Reshaping a nanobody against a tail completion protein

The target is a tail completion protein, or possibly one domain of it. The site the nanobody faces spans several strands and their neighboring loops, where hydrophobic side chains lie among charged and polar ones.

Target sequence: MYIDAMAEACNLFDAEWSLTPIVYPNAPMPTIPSTGQYAGHYIRVYGGSTTVESELSTEKRKLDQGIITIDIHCPDGGAYITSGELAMEAAKIIDARYYDGVQFGTAAINRNAGYWPDGTNVTRIEVDYVCDYSY

Starting nanobody: EVQLVESGGGLVQTGDSLRLSCAASGSDSYPLMMAWFRQAPGKQRELVARVIGDDNTGYADFAKVRFTISRDTAKQTVYLQMSSLRPEDTAVYYCAVFASRTFYWGQGTQVTVSS

Backbone model:
């Protein structure tokens, strides 16, 4: 059975993340609350995969590996500690996690990923993953 | 950078058992996959068994019945229990580990099965 690691990461956050809206690939932008503890904040979950088919795969199973990225978007003027708190909570969900056939690695947090054109500041979490599946 | 040390190889007779071990060191990253490969003289290297995460194991067809892979997560060590060894199992056995987006390979340990 094919395993889509990006879909599994999205499912994981959909089930366990509740602090801010989530932006998924190819989905319309959700309403971002303007009030509350995390007003103006949202996360973006995305990434890709690379299939390794040669010596690392068995004849009947393919190895898939890649990176999942979670960007914490903080509004201009937002508190530094708030983006750090959100990054830590997001990392707790996926760090070294085994979920639905996917092994995620150590979450790496970069507090200096820069500003987005919408004026938000980004804290980026990157997590590598491995899975294999039957074809 | 991860360093891998295989051990447990040697000369044995047909029907014997051996347990190979491979300890990973030099990185705090959790290895996402640990595996055993083998290469016989004049042949290409082939997968024997692998474990993804702590216990999601997979085997080549020739290994399914006679070999068992396991992992000690606390020691970051992978084992290959080989039983009912045959002369065709004679090869250099290599440990491989996937961590931090890179495959690392050990130096290999020789297994020789005499008739």
């Amino acid at each position: 059975m094919y395993i889509d690691a990006m879909a599994e990461a999205c499912n994981l956050f959909d089930a366990e993340w509740s602090l801010t809206p989530i932006v998924y690939p190819n989905a319309p932008m959700p309403t971002i609350p303007s009030t509350g503890q995390y007003a103006g904040h949202y996360i973006r979950v995305y990434g890709g995969s690379t299939t390794v088919e040669s010596e690392l795969s068995t004849e009947k199973r393919k190895l898939d590996q890649g990176i999942i990225t979670i960007d914490i978007h903080c509004p201009d003027g937002g508190a530094y500690i708030t983006s750090g708190e959100l990054a830590m909570e997001a990392a707790k969900i996926i760090d070294a996690r085994y979920y639905d056939g996917v092994q995620f690695g150590t979450a790496a947090i970069n507090r200096n990923a820069g500003y987005w054109p919408d004026g938000t500041n980004v804290t980026r979490i990157e997590v590598d993953y491995v899975c294999d599946y039957s074809y | 950078e991860v360093q891998l040390v295989e051990s447990g190889g040697g000369l044995v007779q047909t029907g014997d058992s051996l347990r190979l071990s491979c300890a990973a060191s030099g990185s705090d990253s959790y290895p996402l996959m640990m595996a055993w490969f083998r290469q016989a003289p004049g042949k290409q290297r082939e997968l024997v068994a692998r474990v993804i995460g702590d216990d999601n194991t997979g085997y080549a067809d020739f290994a399914k019945v006679r070999f068992t892979i396991s992992r000690d997560t606390a020691k970051q060590t992978v084992y290959l229990q080989m039983s009912s060894l045959r002369p065709e199992d004679t090869a250099v056995y290599y440990c491989a580990v996937f961590a931090s987006r890179t495959f690392y390979w050990g130096q290999g340990t020789q297994v020789t099965v005499s008739s």

All structures and binding changes here are a computer model's predictions for each variant, not measurements. Residues are numbered sequentially along each chain, not by an antibody scheme. Each design is built on and compared with the working design, the best so far.

We begin with Ile52→Arg/Phe98→Thr. The binder's Ile52, in CDR2, rests against target Cys131 and Asp132, and its Phe98, in CDR3, against target Gln65 and Val130. Once these substitutions are made, the predicted interaction is undermined. The model cannot place the binder reliably. Losing hydrophobic packing is a plausible cause, though neither substitution can be singled out.

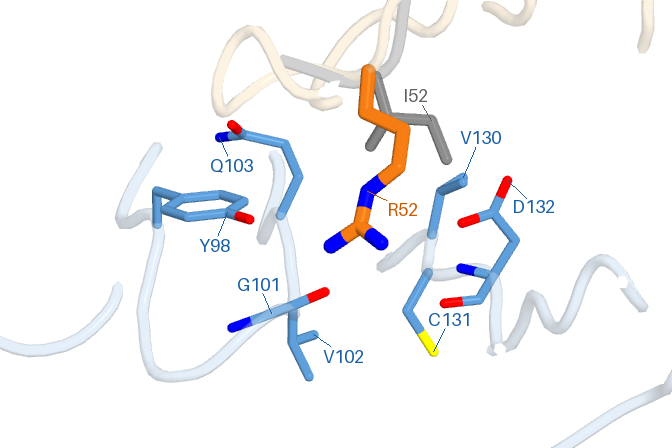
Ile52→Arg overlaid on the earlier pose, with the old side chain gray, the new one orange, and target residues including Cys131 and Asp132 blue. Here and below, any dashes link polar atoms that lie close in one sampled model; the description keeps to bonds found in a majority of the models.

In Tyr30→Arg/Gly53→Asp, both original residues make only light contact: Tyr30 of CDR1 with target Gln103 and Thr106, and Gly53 of CDR2 with Gln103. Given this pair, the nanobody is expected to bind worse. No dependable pose emerges, so the contacts cannot tell us why.

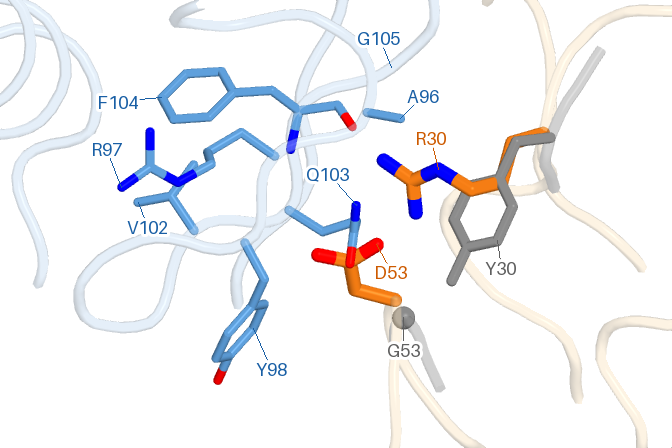
Tyr30→Arg/Gly53→Asp overlaid on the earlier pose, near target Ala96, Tyr98 and Gln103.

Asn56→Met/Arg101→Phe replaces two polar residues. Asn56 in CDR2 hydrogen-bonds to target Tyr98, while Arg101 in CDR3 lies against target Ile67 and Asp128, with a backbone hydrogen bond to the latter. Modelled binding drops, and the binder's placement becomes uncertain. The hydrophobic replacements may sacrifice useful polar interactions at either position.

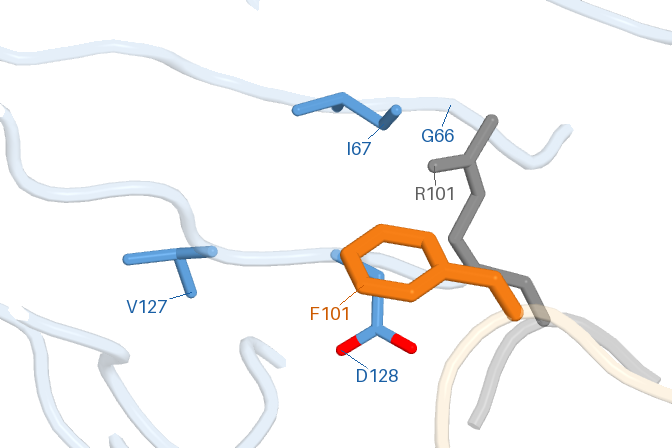
Arg101→Phe with target Ile67, Val127 and Asp128.

Leu32→Phe changes a CDR1 residue nestled among target Gln103, Gly105, Asp128, Tyr129 and Val130. With this substitution, the computed interaction weakens. There is no trustworthy pose to inspect, but a rigid aromatic ring may need more room than this spot offers.

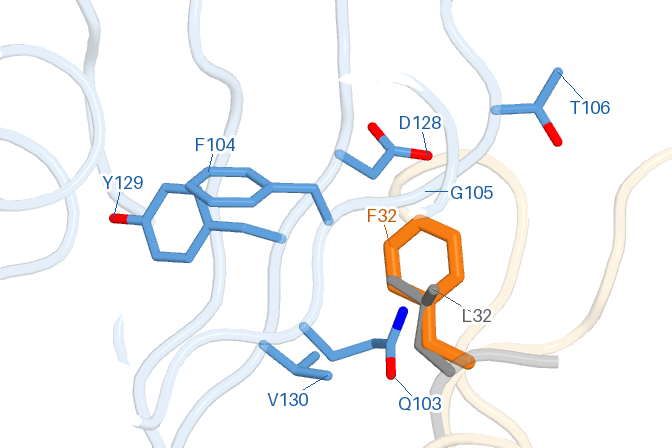
Leu32→Phe with target Gln103, Gly105, Tyr129 and Val130.

Arg101→Glu reverses the charge of the CDR3 residue beside target Ile67 and Asp128. If the binder carries it, the model expects poorer binding. The pose is unresolved, although repulsion between the new carboxylate and Asp128 is a reasonable guess.

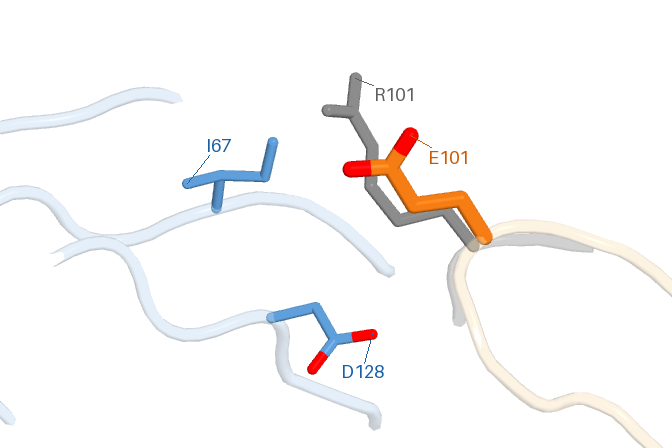
Arg101→Glu overlaid on the earlier pose, beside target Ile67 and Asp128.

Leu32→Glu/Arg101→Lys alters the leucine lying on target Tyr129 and Val130 and the arginine next to target Asp128. Predicted binding falls, again without a settled pose. Lysine keeps the positive charge, so burying glutamate near Asp128 is the more obvious suspect, but this design does not separate the two.

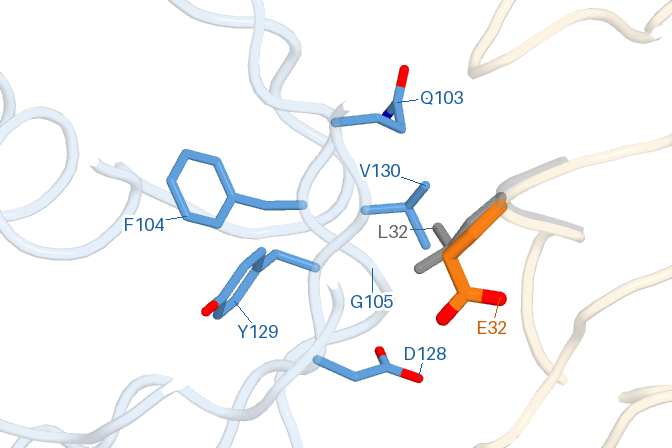
Leu32→Glu overlaid on the earlier pose, near target Asp128, Tyr129 and Val130.

Met33→Leu exchanges one hydrophobic side chain for another in CDR1, where methionine touches target Leu63. Once it is made, the predicted interaction is greatly strengthened, and this becomes the working design. Leu33 reaches both Leu56 and Leu63 of the target. Elsewhere, binder Tyr30 gains packing against target Ala96 and a backbone hydrogen bond to Thr106, and binder Asn56 hydrogen-bonds to target Asp132, while binder Ile52 leaves target Cys131. The branched, less flexible leucine probably fits the target's leucine pair better and helps seat the neighboring loops.

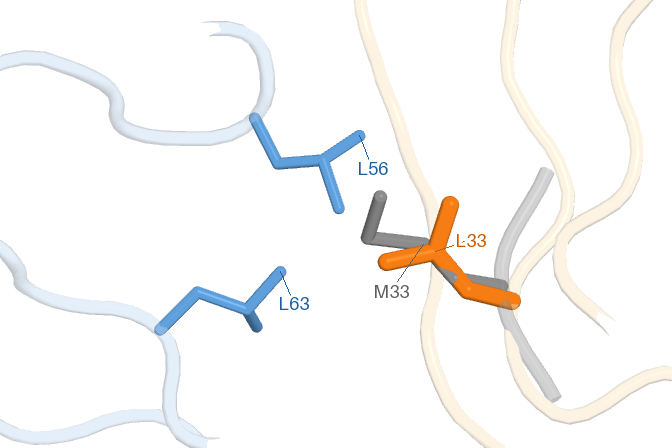
Met33→Leu with target Leu56 and Leu63.

Asn56→Arg replaces the CDR2 residue that now hydrogen-bonds to target Asp132. Given arginine here, the nanobody is expected to bind better, and the substitution is carried forward. Arg56 forms a salt bridge with Asp132, hydrogen-bonds to its backbone and lies against target Gly101. Binder Asp55 also gains a hydrogen bond to target Tyr98. These additions appear to outweigh having the like charge of target Arg61 nearby.

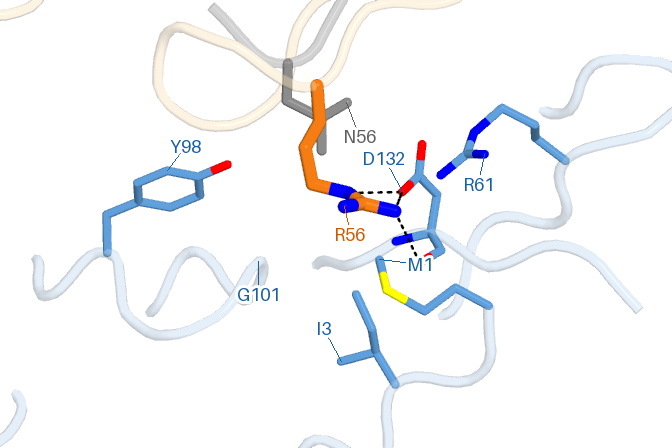
Asn56→Arg with target Arg61, Tyr98, Gly101 and Asp132.

Leu33→Tyr revisits the CDR1 contact with target Leu56 and Leu63. Binding drops sharply, according to the model. Tyr33 keeps only Leu63, the binder shifts, and its Tyr30 comes away from target Ala96, Gln103 and Gly105. The larger ring seems to displace the loop, costing contacts beyond its own.

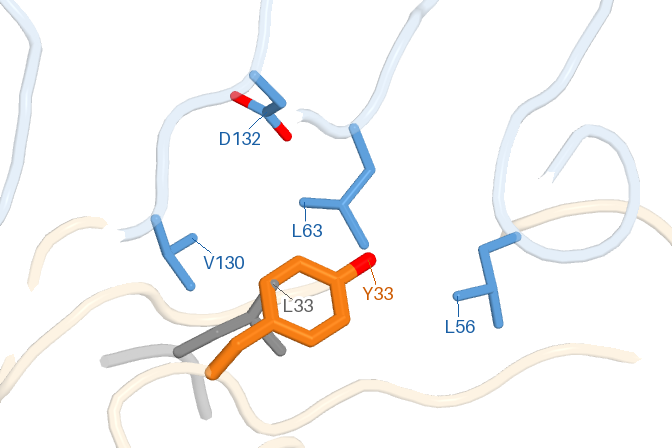
Leu33→Tyr with target Leu56, Leu63, Val130 and Asp132.

In Tyr59→Thr/Arg101→Met, the CDR2 tyrosine just grazes target Thr58, and the arginine now only brushes target Gln65, Ile67 and Asp128. Once both are replaced, the computed interaction is much weaker. Thr59 remains marginal, while Met101 packs against target Ile67, Glu126 and Asp128 and makes a backbone hydrogen bond to Asp128. In CDR2, however, Ile52 loses target Cys131 and Asp55 loses its bond to target Tyr98. These mixed changes do not readily explain so large a decline.

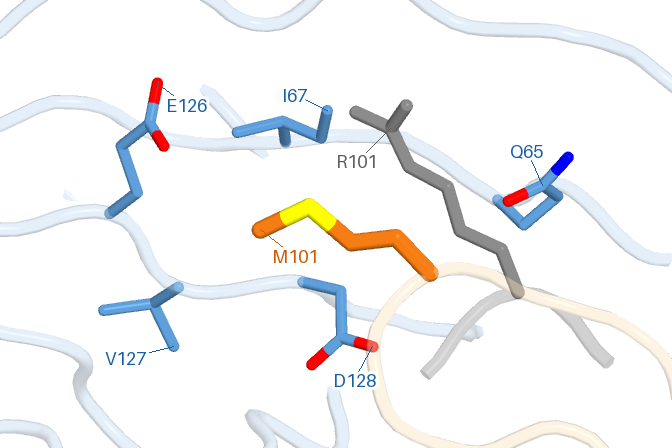
Arg101→Met with target Ile67, Glu126 and Asp128.

Ser29→His/Gly58→Val changes a CDR1 serine that skims target Thr106 and a CDR2 glycine that skims target Thr58. With this pair, the nanobody is predicted to bind better, and both join the working design. His29 stays peripheral, but Val58 packs against target Arg61. Binder Arg50 is no longer close to that like charge and settles onto target Leu56 and Leu63, while binder Ile52 adds packing with target Tyr98. Valine's added surface is the likelier contributor, though it is not tested alone.

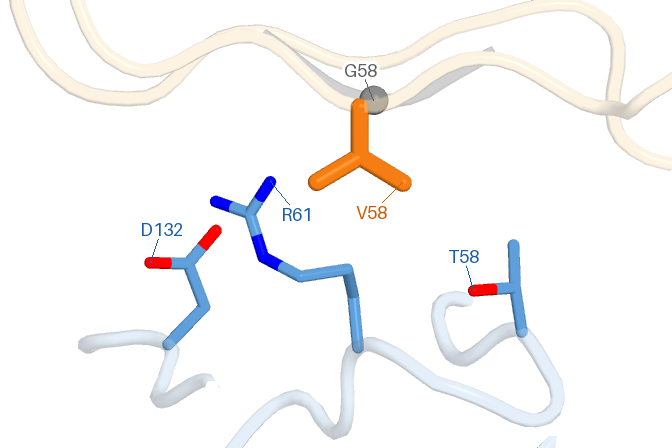
Gly58→Val with target Thr58, Arg61 and Asp132.

Leu33→Tyr/Ile52→Leu alters the contact with target Leu56 and Leu63, along with the isoleucine that now touches target Tyr98, Val130, Cys131 and Asp132. Modelled binding falls steeply. Tyr33 keeps both leucines and adds Val130, but Leu52 meets only target Gln103. The pose shifts and binder Tyr30 loses its packing, as with Leu33→Tyr alone, so the loss cannot be assigned to Leu52.

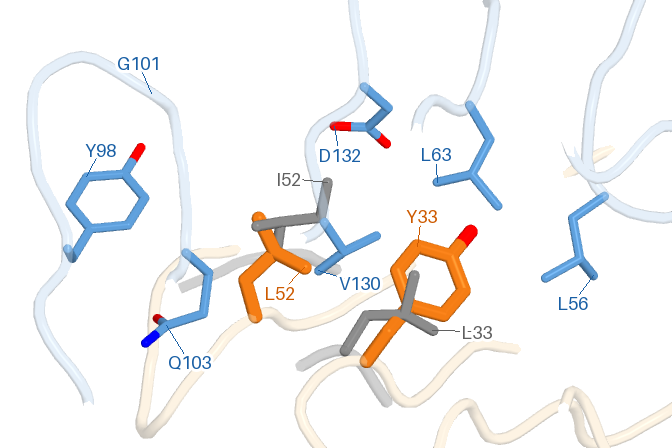
Leu33→Tyr/Ile52→Leu with target Leu56, Leu63, Gln103 and Val130.

Tyr30→Asp replaces the CDR1 residue that covers target Ala96, Gln103 and Gly105 and makes a backbone hydrogen bond to Thr106. Once it is made, the predicted interaction is severely undermined. Asp30 scarcely reaches Thr106, and binder Ile52 loses much of its packing. A short, charged side chain presumably cannot stand in for a broad ring on this surface.

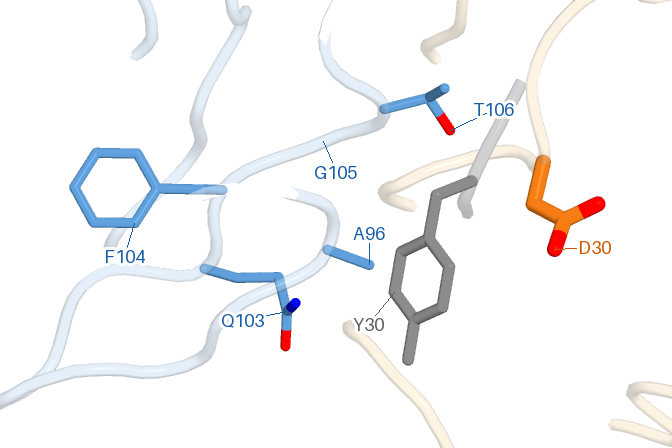
Tyr30→Asp with target Ala96, Gln103, Gly105 and Thr106.

Ile52→Met changes only the CDR2 residue set against target Tyr98, Val130, Cys131 and Asp132. If the binder is given methionine here, weaker binding is expected. Met52 retains just Val130, and binder Asp55 loses its hydrogen bond to Tyr98. Hydrophobicity alone seems insufficient, and isoleucine's compact, branched shape probably matters.

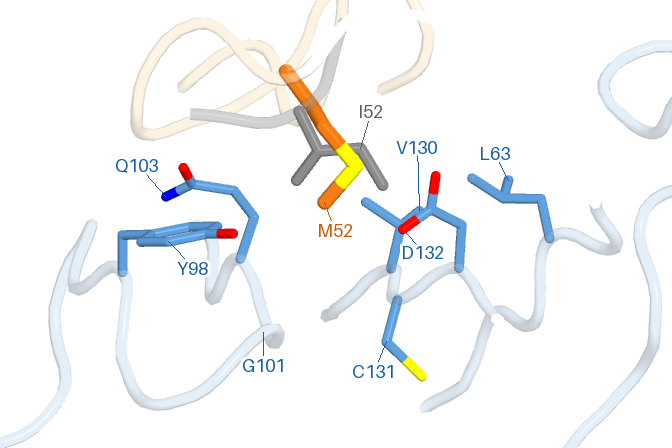
Ile52→Met with target Tyr98, Val130, Cys131 and Asp132.

Arg101→Gly removes the CDR3 side chain lying loosely by target Gln65, Ile67 and Asp128. Computed binding drops a long way. Gly101 keeps only a faint contact with Gln65. Binder Ser100 gains a hydrogen bond to Asp128, but the binder's Tyr30 and Ile52 both lose packing. Arginine's sparse contacts do not explain the size of the effect. Its charge may complement Asp128 at a distance, and glycine may loosen the loop.

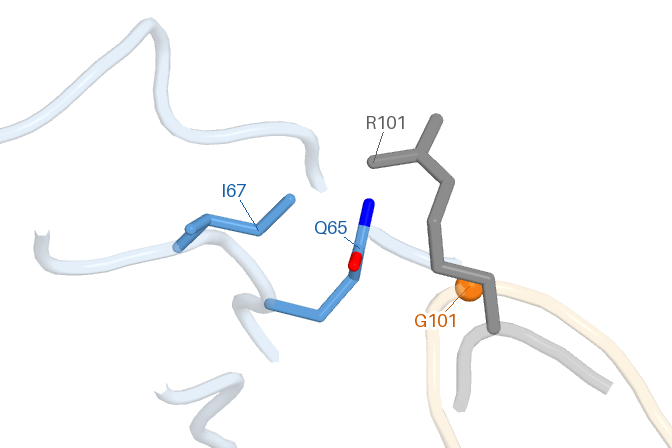
Arg101→Gly with target Gln65 and Ile67.

Leu32→Trp enlarges the CDR1 residue that sits among target Gln103, Asp128, Tyr129 and Val130. With tryptophan in place, the modelled interaction is far weaker, and no reliable pose remains. As with phenylalanine, the ring is probably too bulky.

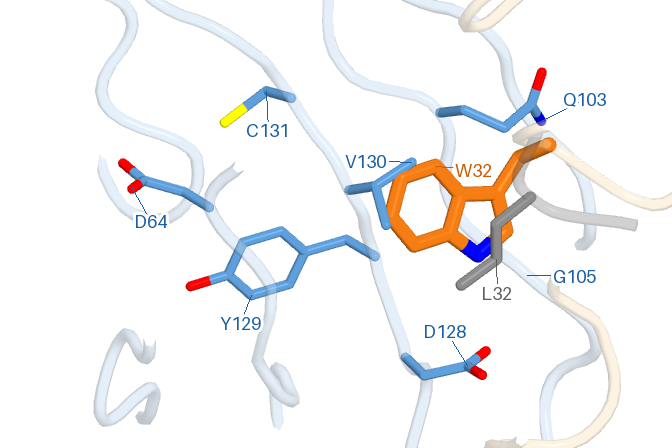
Leu32→Trp overlaid on the earlier pose, near target Gln103, Asp128, Tyr129 and Val130.

The best design overall carries Ser29→His/Met33→Leu/Asn56→Arg/Gly58→Val. It is predicted to bind far better than the starting nanobody, and its interface is modelled with confidence.

Final sequence: EVQLVESGGGLVQTGDSLRLSCAASGSDHYPLLMAWFRQAPGKQRELVARVIGDDRTVYADFAKVRFTISRDTAKQTVYLQMSSLRPEDTAVYYCAVFASRTFYWGQGTQVTVSS

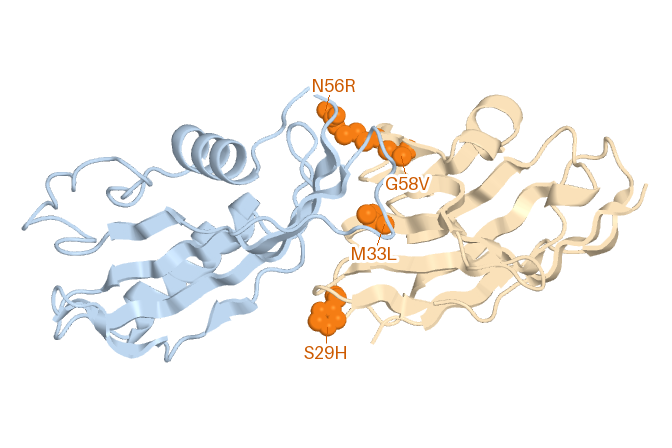
The whole final complex, with the target pale blue, the binder pale orange and the side chains that differ from the start as orange spheres.

For this target, the predictions favor closely fitted aliphatic side chains at the heart of the interface: leucine at binder position 32 against target Tyr129 and Val130, leucine at 33 against target Leu56 and Leu63, and isoleucine at 52 between target Tyr98 and the stretch from Val130 to Asp132. They also favor keeping tyrosine at 30, over target Ala96, Gln103 and Gly105. The binder's Phe37, Leu47, Phe98 and Phe103 gather around target Leu56, although none is varied alone.

Around this core, the predictions favor arginine at binder positions 56 and 101, and valine at 58 together with histidine at 29. In the final model, the salt bridges run from binder Arg50 to target Asp132 and from binder Arg45 to target Glu55. Arg56 simply packs against target Gly101, so its benefit may not depend on its earlier salt bridge. The changes to avoid, by these predictions, are aromatic rings at binder positions 32 and 33, aspartate at 30, methionine at 52, and reversing the charge or removing the side chain at 101.